An arginine held between acidic side chains from both antibody chains was the most distinctive residue of this site. It belonged to a Fic family protein from Tsukamurella, possibly represented here by a single domain, and the binder was an antibody Fv.

Target: MGLRHQTFSAALIDRYLADATRILQNRLPHEPVRLLGEERDRRVYSHHAAEAYAYLNCAHPFREGNGRAAKTLLQLLATRAGYRLDYGAVTKKRWDGASRQSAPDQGHYRPDAHALFRVFATITTAEPAVPQSR

Starting design: VH: EVKLLESGGGLVKPGGSLKLSCTASGITLSNYYMSWVRQIPEKRLEWVASIESAGDINYPDSVAGRFTISRDNVRNILYLQMSSLRSEDTALYYCARGSSLHYWGQGTLVTVSS VL: DIVMTQAAFSNPVTLGTSASISCRSTKSFVDDYGYNFLYWYLQKPGQSPQLLIYQNPNRASGVPNRFSSSGSGTDFTLRISRVEAEDVGVYYCAQANYDSVTFGGGTKLEIK

The two are predicted to dock like this:
Amino acid sequence: MGLRHQTFSAALIDRYLADATRILQNRLPHEPVRLLGEERDRRVYSHHAAEAYAYLNCAHPFREGNGRAAKTLLQLLATRAGYRLDYGAVTKKRWDGASRQSAPDQGHYRPDAHALFRVFATITTAEPAVPQSR
Amino acid sequence: EVKLLESGGGLVKPGGSLKLSCTASGITLSNYYMSWVRQIPEKRLEWVASIESAGDINYPDSVAGRFTISRDNVRNILYLQMSSLRSEDTALYYCARGSSLHYWGQGTLVTVSS
Amino acid sequence: DIVMTQAAFSNPVTLGTSASISCRSTKSFVDDYGYNFLYWYLQKPGQSPQLLIYQNPNRASGVPNRFSSSGSGTDFTLRISRVEAEDVGVYYCAQANYDSVTFGGGTKLEIK
């Protein structure tokens, strides 16, 4: 049924939350930035967002298969950084497949955020400048 | 316990075709990134195909158009259909699981020779 | 195109001492933003490859802590402290993502 069934300890959950928090605080900008060029900056943002999502997924065993809280948090942060996470840009099948592939392999701690990179690159778009509405 | 077993290797002439199978126990293949990796007689490892859980497929240029990866989700079998085989395709072919290639089968030998 | 370069042989080592195996790539796939896409594998004589290090520098399940990996960018080193007889084999580095995988040529560990 699910990809892997794991028993998590409270200490392991705390470790995943700490790592997710570190990513959210230190690797996701909280305002728009232009460092490497627009497309590269967008791709870097999408990779870090994917990594944060992977760790949040590991920290929420009671919400397995349900990422609504993590998706909402990431969208709020993305908006402040000048990005939109359009979760509707990928099918449920692709999202669920990527999420399953991101789970830590048996006996490993680190999730495989690579599994989410393509999905997050697809859903992450730069917010346009305020449009001239006429 | 995860177990992968390749089969279907053998001797084939240049230009011929062969279909490899990888059976899996202990896992549902459609939940994982799966790969075929070959080991050439000079001990070099070369990735030749991958399929993601959602069905995305990738090949290197060396086999693109000649090899096709697929899977049967009901029977839990991974396949590699090889056609237009060349002598340089001679190798031991492994299936492997995950983007980190954490689990490997024992390999099946393909020999392409006149 | 990425080429992963390894010397074909390590310097022979005495059991119980340290060994180092180098891997160099022509292009970095390591994202400057904290992702390391390098892997190490050991193939013992007559066996399939086994994963030692994933997403450098993380040890795979069951791998002793005497194995460690370091490096970034284009230069990477696998270090084995207290080499044991069962460590004999060929060590491969690889760069991997979902689009492709590239292996080094392998380095044979020799024990004297």

All structures and outcomes were computed, with effects judged from interface scores and never measured. Numbering is sequential along each chain, and residues not marked VH or VL are the target's.

That arginine, Arg118, initially paired with VH Glu52, VH Asp56 and VL Asp99. CDR-H2 lay along the helix bearing Arg94 and Gln101, CDR-H3 and CDR-L2 met the loop from Asp105 to Asp112, and CDR-L1 reached the helix around His47.

## VH Ser53

The first variant had glycine in place of VH Ser53, a CDR-H2 residue that rested against Gly97 and Gln101 and hydrogen-bonded to Arg100 and, through its backbone, Gln101. It scored far below the starting design, which remained the reference. No reliable pose emerged; glycine may have both removed packing and loosened the loop.

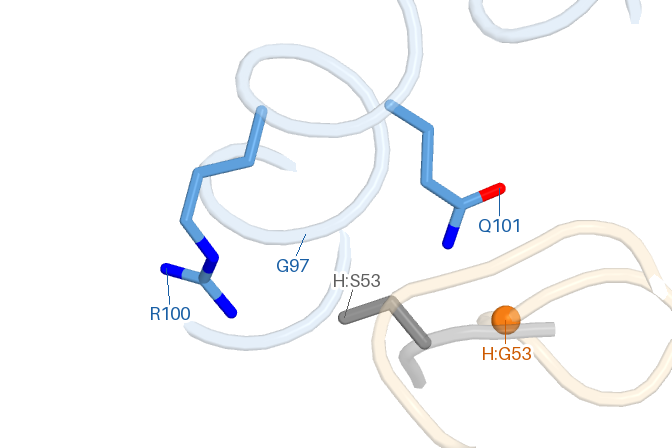
Glycine in place of VH Ser53 near Gly97, Arg100 and Gln101, with the old side chain gray, the new residue orange and target residues blue. Throughout, dashed lines are the polar contacts of just the one model drawn; a bond that most other predictions lack is treated as absent in the text.

## VH Asp56

Glutamate in place of VH Asp56 lengthened a CDR-H2 acid that bridged Arg94 and Arg118. Predicted binding was essentially unchanged, and the reference stood. Glutamate kept only the Arg94 salt bridge, suggesting that the second was dispensable.

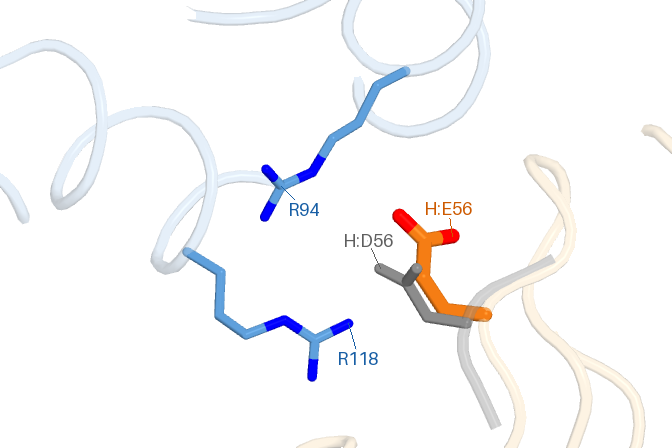
Glutamate in place of VH Asp56, with Arg94 and Arg118.

## VH Arg97

In CDR-H3, glutamate in place of VH Arg97 reversed a charge that had paired with Asp105. The variant ranked worse. In a shifted pose the glutamate found Arg110, while VH His102 lost Asp105. The new salt bridge apparently could not repay losing both holds on that aspartate.

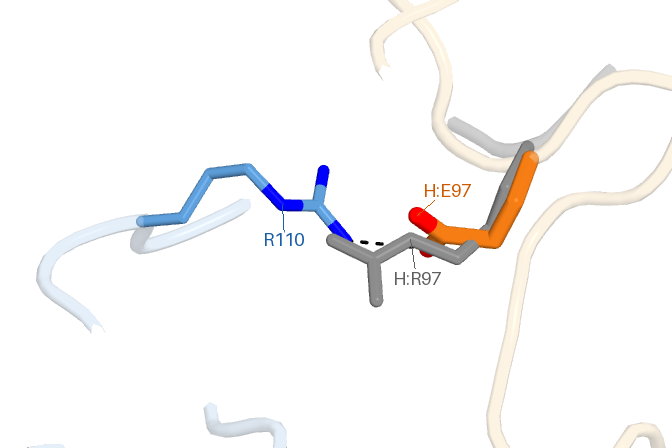
Glutamate in place of VH Arg97 near Arg110, with the old binder laid onto the new pose.

## VH Ser53 and Ala54

Glycine in place of VH Ser53 returned, now with glycine in place of VH Ala54, which had leaned on Arg94. The pair was far inferior by the score. VH Gly53 retained just the backbone bond to Gln101, and VH Gly54 only grazed Arg94. Consecutive glycines probably offered the helix too little surface and too much flexibility.

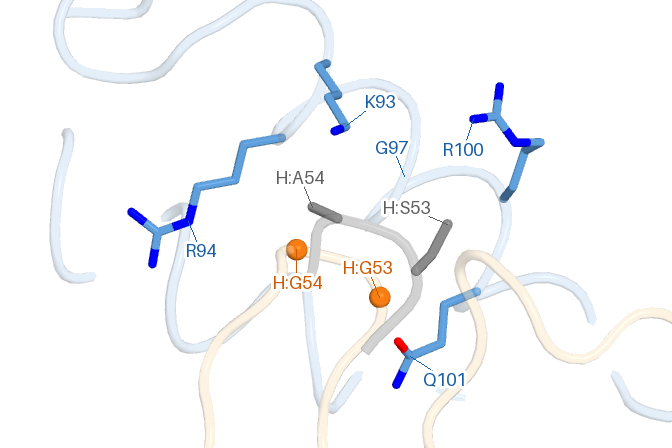
Glycines in place of VH Ser53 and VH Ala54, with Arg94, Gly97, Arg100 and Gln101.

## VL Gly34 and Tyr54

Lysine in place of VL Gly34, a CDR-L1 residue without steady contact, accompanied glycine in place of VL Tyr54. This framework tyrosine lay against His108 and Arg110 and bonded to the latter's backbone. Predicted binding was greatly reduced, and no pose could be trusted. Losing the ring was a plausible cause, though the lysine's share was unknown.

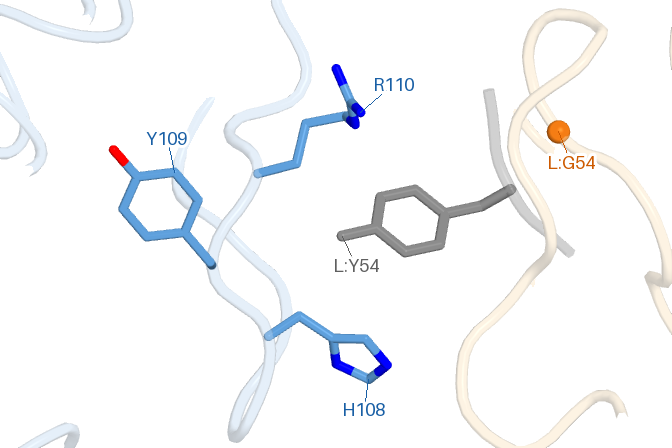
Glycine in place of VL Tyr54, with His108, Tyr109 and Arg110.

## VH Glu52

Aspartate in place of VH Glu52 shortened a CDR-H2 side chain that hydrogen-bonded to Gln101 and paired with Arg118. The substitution was predicted to be harmful. Aspartate scarcely reached Gln101 and missed Arg118, while neighbouring bonds to Arg100 disappeared. Charge without reach seemed insufficient here.

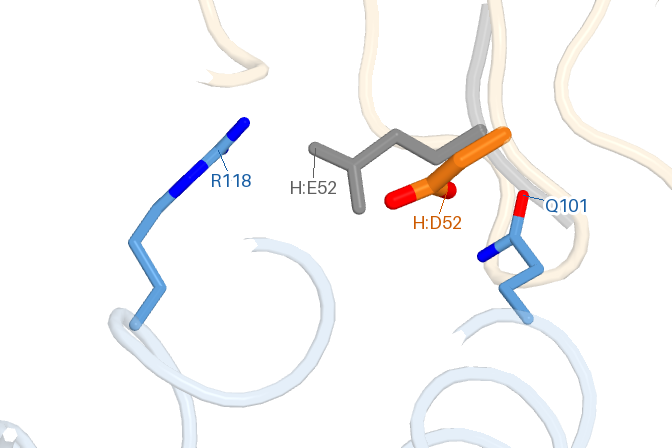
Aspartate in place of VH Glu52, with Gln101 and Arg118.

## VH His102

Next came aspartate in place of VH His102, which in CDR-H3 hydrogen-bonded to Asp105 and touched His108. It ranked far worse and yielded no dependable pose. Repulsion between the new carboxylate and Asp105 was the likeliest explanation.

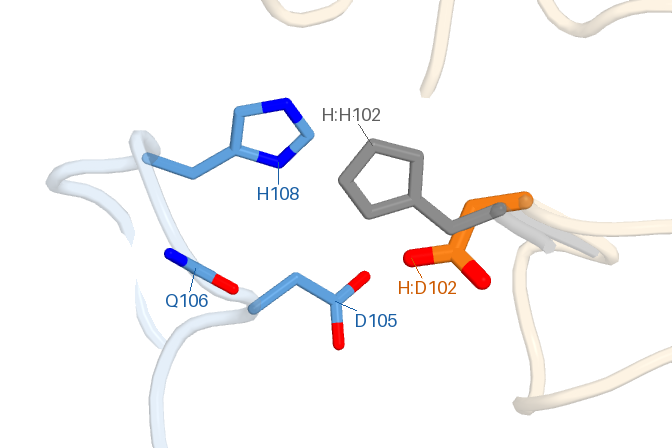
Aspartate in place of VH His102, with Asp105, Gln106 and His108.

## VH Asp56 again

Arginine in place of VH Asp56 changed the charge facing Arg94 and Arg118. The variant scored far below the reference and could not be placed with confidence. Since glutamate had been tolerated, the trouble was probably a positive charge set between two others.

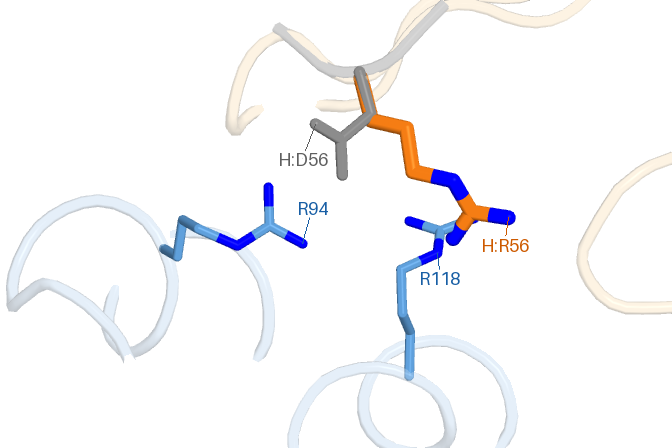
Arginine in place of VH Asp56 near Arg94 and Arg118, with the variant laid onto the earlier pose.

## VL Tyr35

Tryptophan in place of VL Tyr35 enlarged a CDR-L1 ring that sat among His47, His48, Glu51 and Phe117 and hydrogen-bonded to Glu51. This was predicted to be harmless, but was not kept. The indole preserved the Glu51 bond and Phe117 contact while trading the histidines for Ala113, so either aromatic donor seemed to serve.

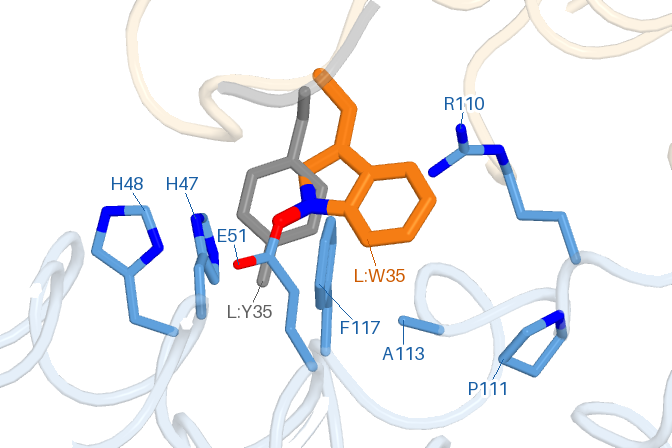
Tryptophan in place of VL Tyr35, with His47, His48, Glu51, Ala113 and Phe117.

## VH Ala54 and Tyr103

Glutamate in place of VH Ala54, beside Arg94, was combined with serine in place of VH Tyr103, a CDR-H3 residue brushing Asp105 and Gln106. Predicted binding was reduced. The pose moved, VH Glu54 touched Arg94 and Gly97 without forming a salt bridge, and VH Ser103 had no stable partner. Either substitution could have been responsible.

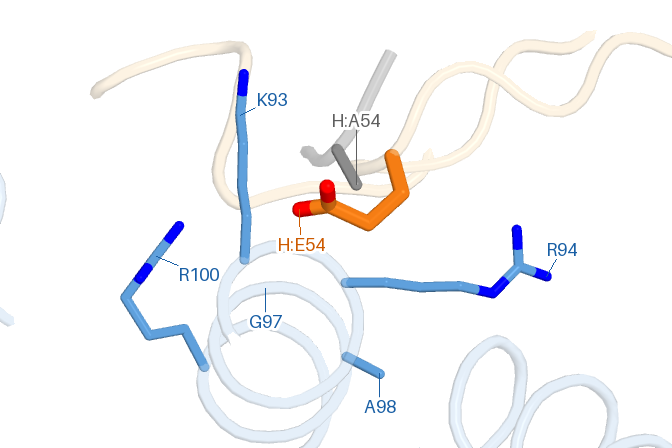
Glutamate in place of VH Ala54, with Arg94, Gly97 and Arg100.

## VH Tyr103 and VL Phe37

This variant had methionine in place of the lightly engaged VH Tyr103 and asparagine in place of VL Phe37, whose CDR-L1 ring met His114. By the score it was far inferior. Methionine made no lasting contact, asparagine hardly reached His114, and VH Arg97 lost its salt bridge. Lost aromatic packing may have mattered, but neither substitution was tested alone.

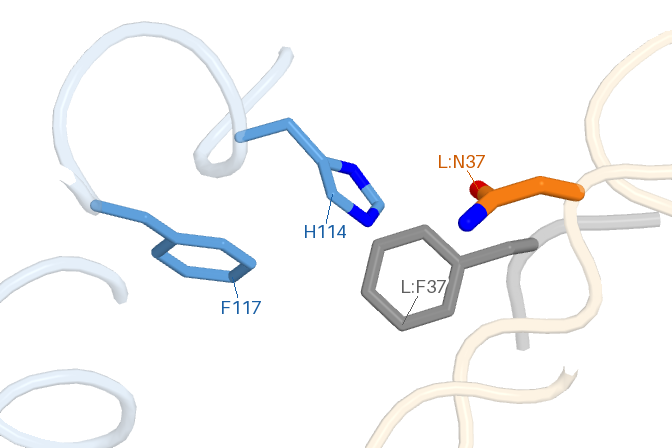
Asparagine in place of VL Phe37, with His114 and Phe117.

## VL Tyr54

Serine in place of VL Tyr54 put a small hydroxyl side chain where the ring had met His108 and Arg110. It ranked far worse. Serine held nothing steadily, the pose shifted, and VL Ser61 lost its backbone bond to His108. The tyrosine's bulk and reach probably seated the Fv on this loop.

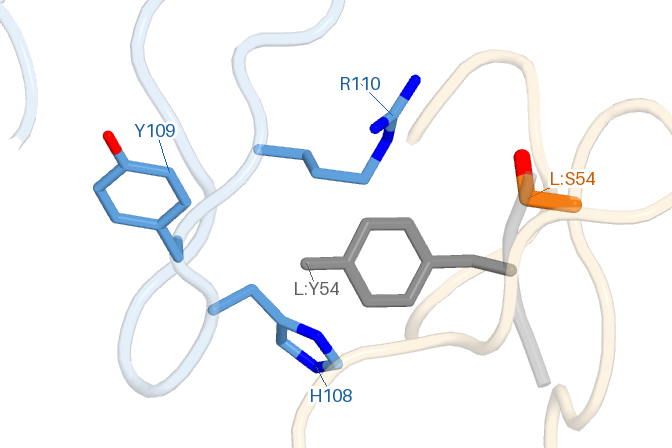
Serine in place of VL Tyr54, with His108, Tyr109 and Arg110.

## VH His102 and VL Gly34

Serine in place of VH His102, the partner of Asp105 and His108, came with leucine in place of the unengaged VL Gly34. The variant scored about level with the reference and was set aside. In a shifted pose, serine kept the Asp105 bond but lost the packing, and leucine found no steady contact. The substitutions might each have been neutral, or might have cancelled.

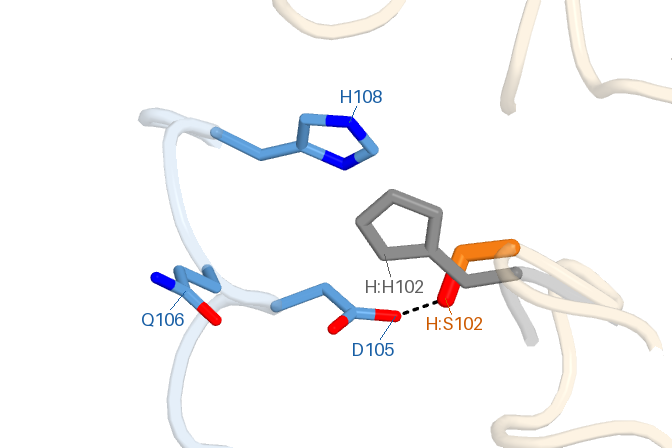
Serine in place of VH His102, with Asp105, Gln106 and His108.

## VL Gly34 alone

Leucine in place of VL Gly34, which had no regular target partner, was then tried alone. Predicted binding improved, and this became the reference. Leucine still made no steady contact; elsewhere VH Tyr33 gained packing against Gln101, and VH Ser53 exchanged its Arg100 bond for one to the Gly97 backbone. These contacts did not explain the gain, though replacing glycine may have stiffened CDR-L1. The comparison also suggested that VH Ser102 had offset this benefit in the preceding variant.

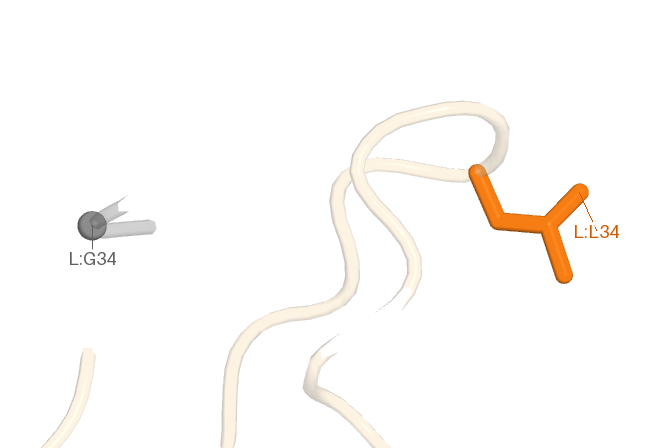
Leucine in place of VL Gly34, with the old binder laid onto the new pose and no target residue near enough to draw.

## VL Asn36 and Ala60

Leucine in place of VL Asn36, without steady contact in CDR-L1, was paired with asparagine in place of VL Ala60, which skimmed His108 from CDR-L2. Superior by the score, the variant became the reference. VL Asn60 hydrogen-bonded to His108 as VL Ser61 released it, while VL Leu36 stayed unengaged. Elsewhere VL Asp32 gained a salt bridge to Arg27 and a backbone bond to His47, and VH Asn58 reached Arg118. The direct bond, a reshaped CDR-L1, or both could have helped.

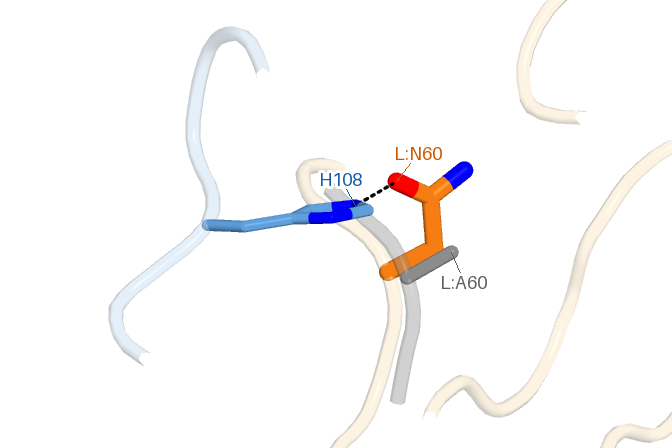
Asparagine in place of VL Ala60, with His108.

## VH Ser53 and His102

Alanine in place of VH Ser53, by now bonded to the Gly97 backbone, joined serine in place of VH His102, still against Asp105 and His108. The variant scored below the reference. Alanine touched Gly97 and Gln101 but lacked the hydroxyl bond, and serine kept only its bond to Asp105. Both losses plausibly contributed.

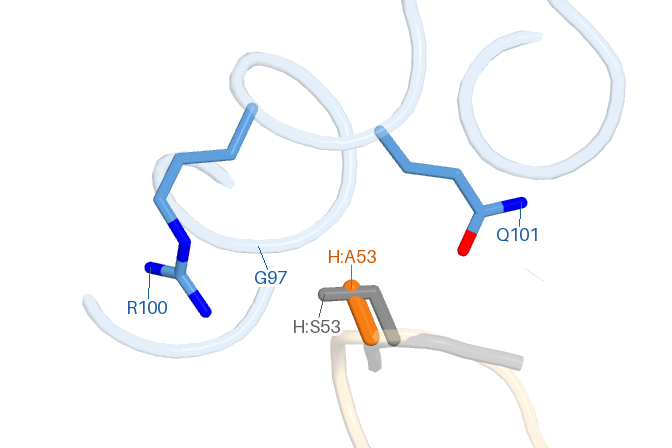
Alanine in place of VH Ser53, with Gly97, Arg100 and Gln101.

## What the predictions favored

The best design carried leucine in place of both VL Gly34 and VL Asn36, and asparagine in place of VL Ala60. It ranked far better than the start, with a confidently modelled interface.

Final design: VH: EVKLLESGGGLVKPGGSLKLSCTASGITLSNYYMSWVRQIPEKRLEWVASIESAGDINYPDSVAGRFTISRDNVRNILYLQMSSLRSEDTALYYCARGSSLHYWGQGTLVTVSS VL: DIVMTQAAFSNPVTLGTSASISCRSTKSFVDDYLYLFLYWYLQKPGQSPQLLIYQNPNRNSGVPNRFSSSGSGTDFTLRISRVEAEDVGVYYCAQANYDSVTFGGGTKLEIK

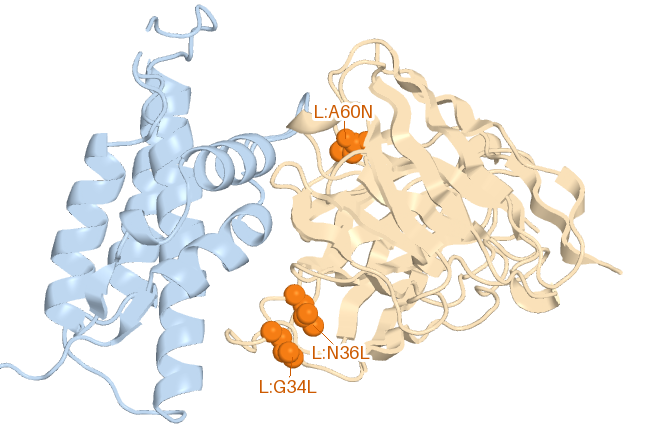
The final complex, with the target pale blue, the binder pale orange and substituted side chains as orange spheres.

Against the target's basic helices, the predictions favored acids: long glutamate at VH 52, and aspartate or glutamate at VH 56, beside the small VH Ser53 and VH Ala54. On the target loop they favored VH Arg97 and VH His102 at Asp105, and the ring of VL Tyr54 against His108 and Arg110. VL 35 accepted tyrosine or tryptophan near Glu51, while VL Phe37 and VL Tyr98 covered His114.

The predicted gains came from VL, through leucine at 34 and then leucine at 36 together with asparagine at 60, so positions without steady contact deserved attention. The predictions argued against reversing paired charges, shortening VH Glu52, putting glycine at VH 53, and removing the ring of VL Tyr54.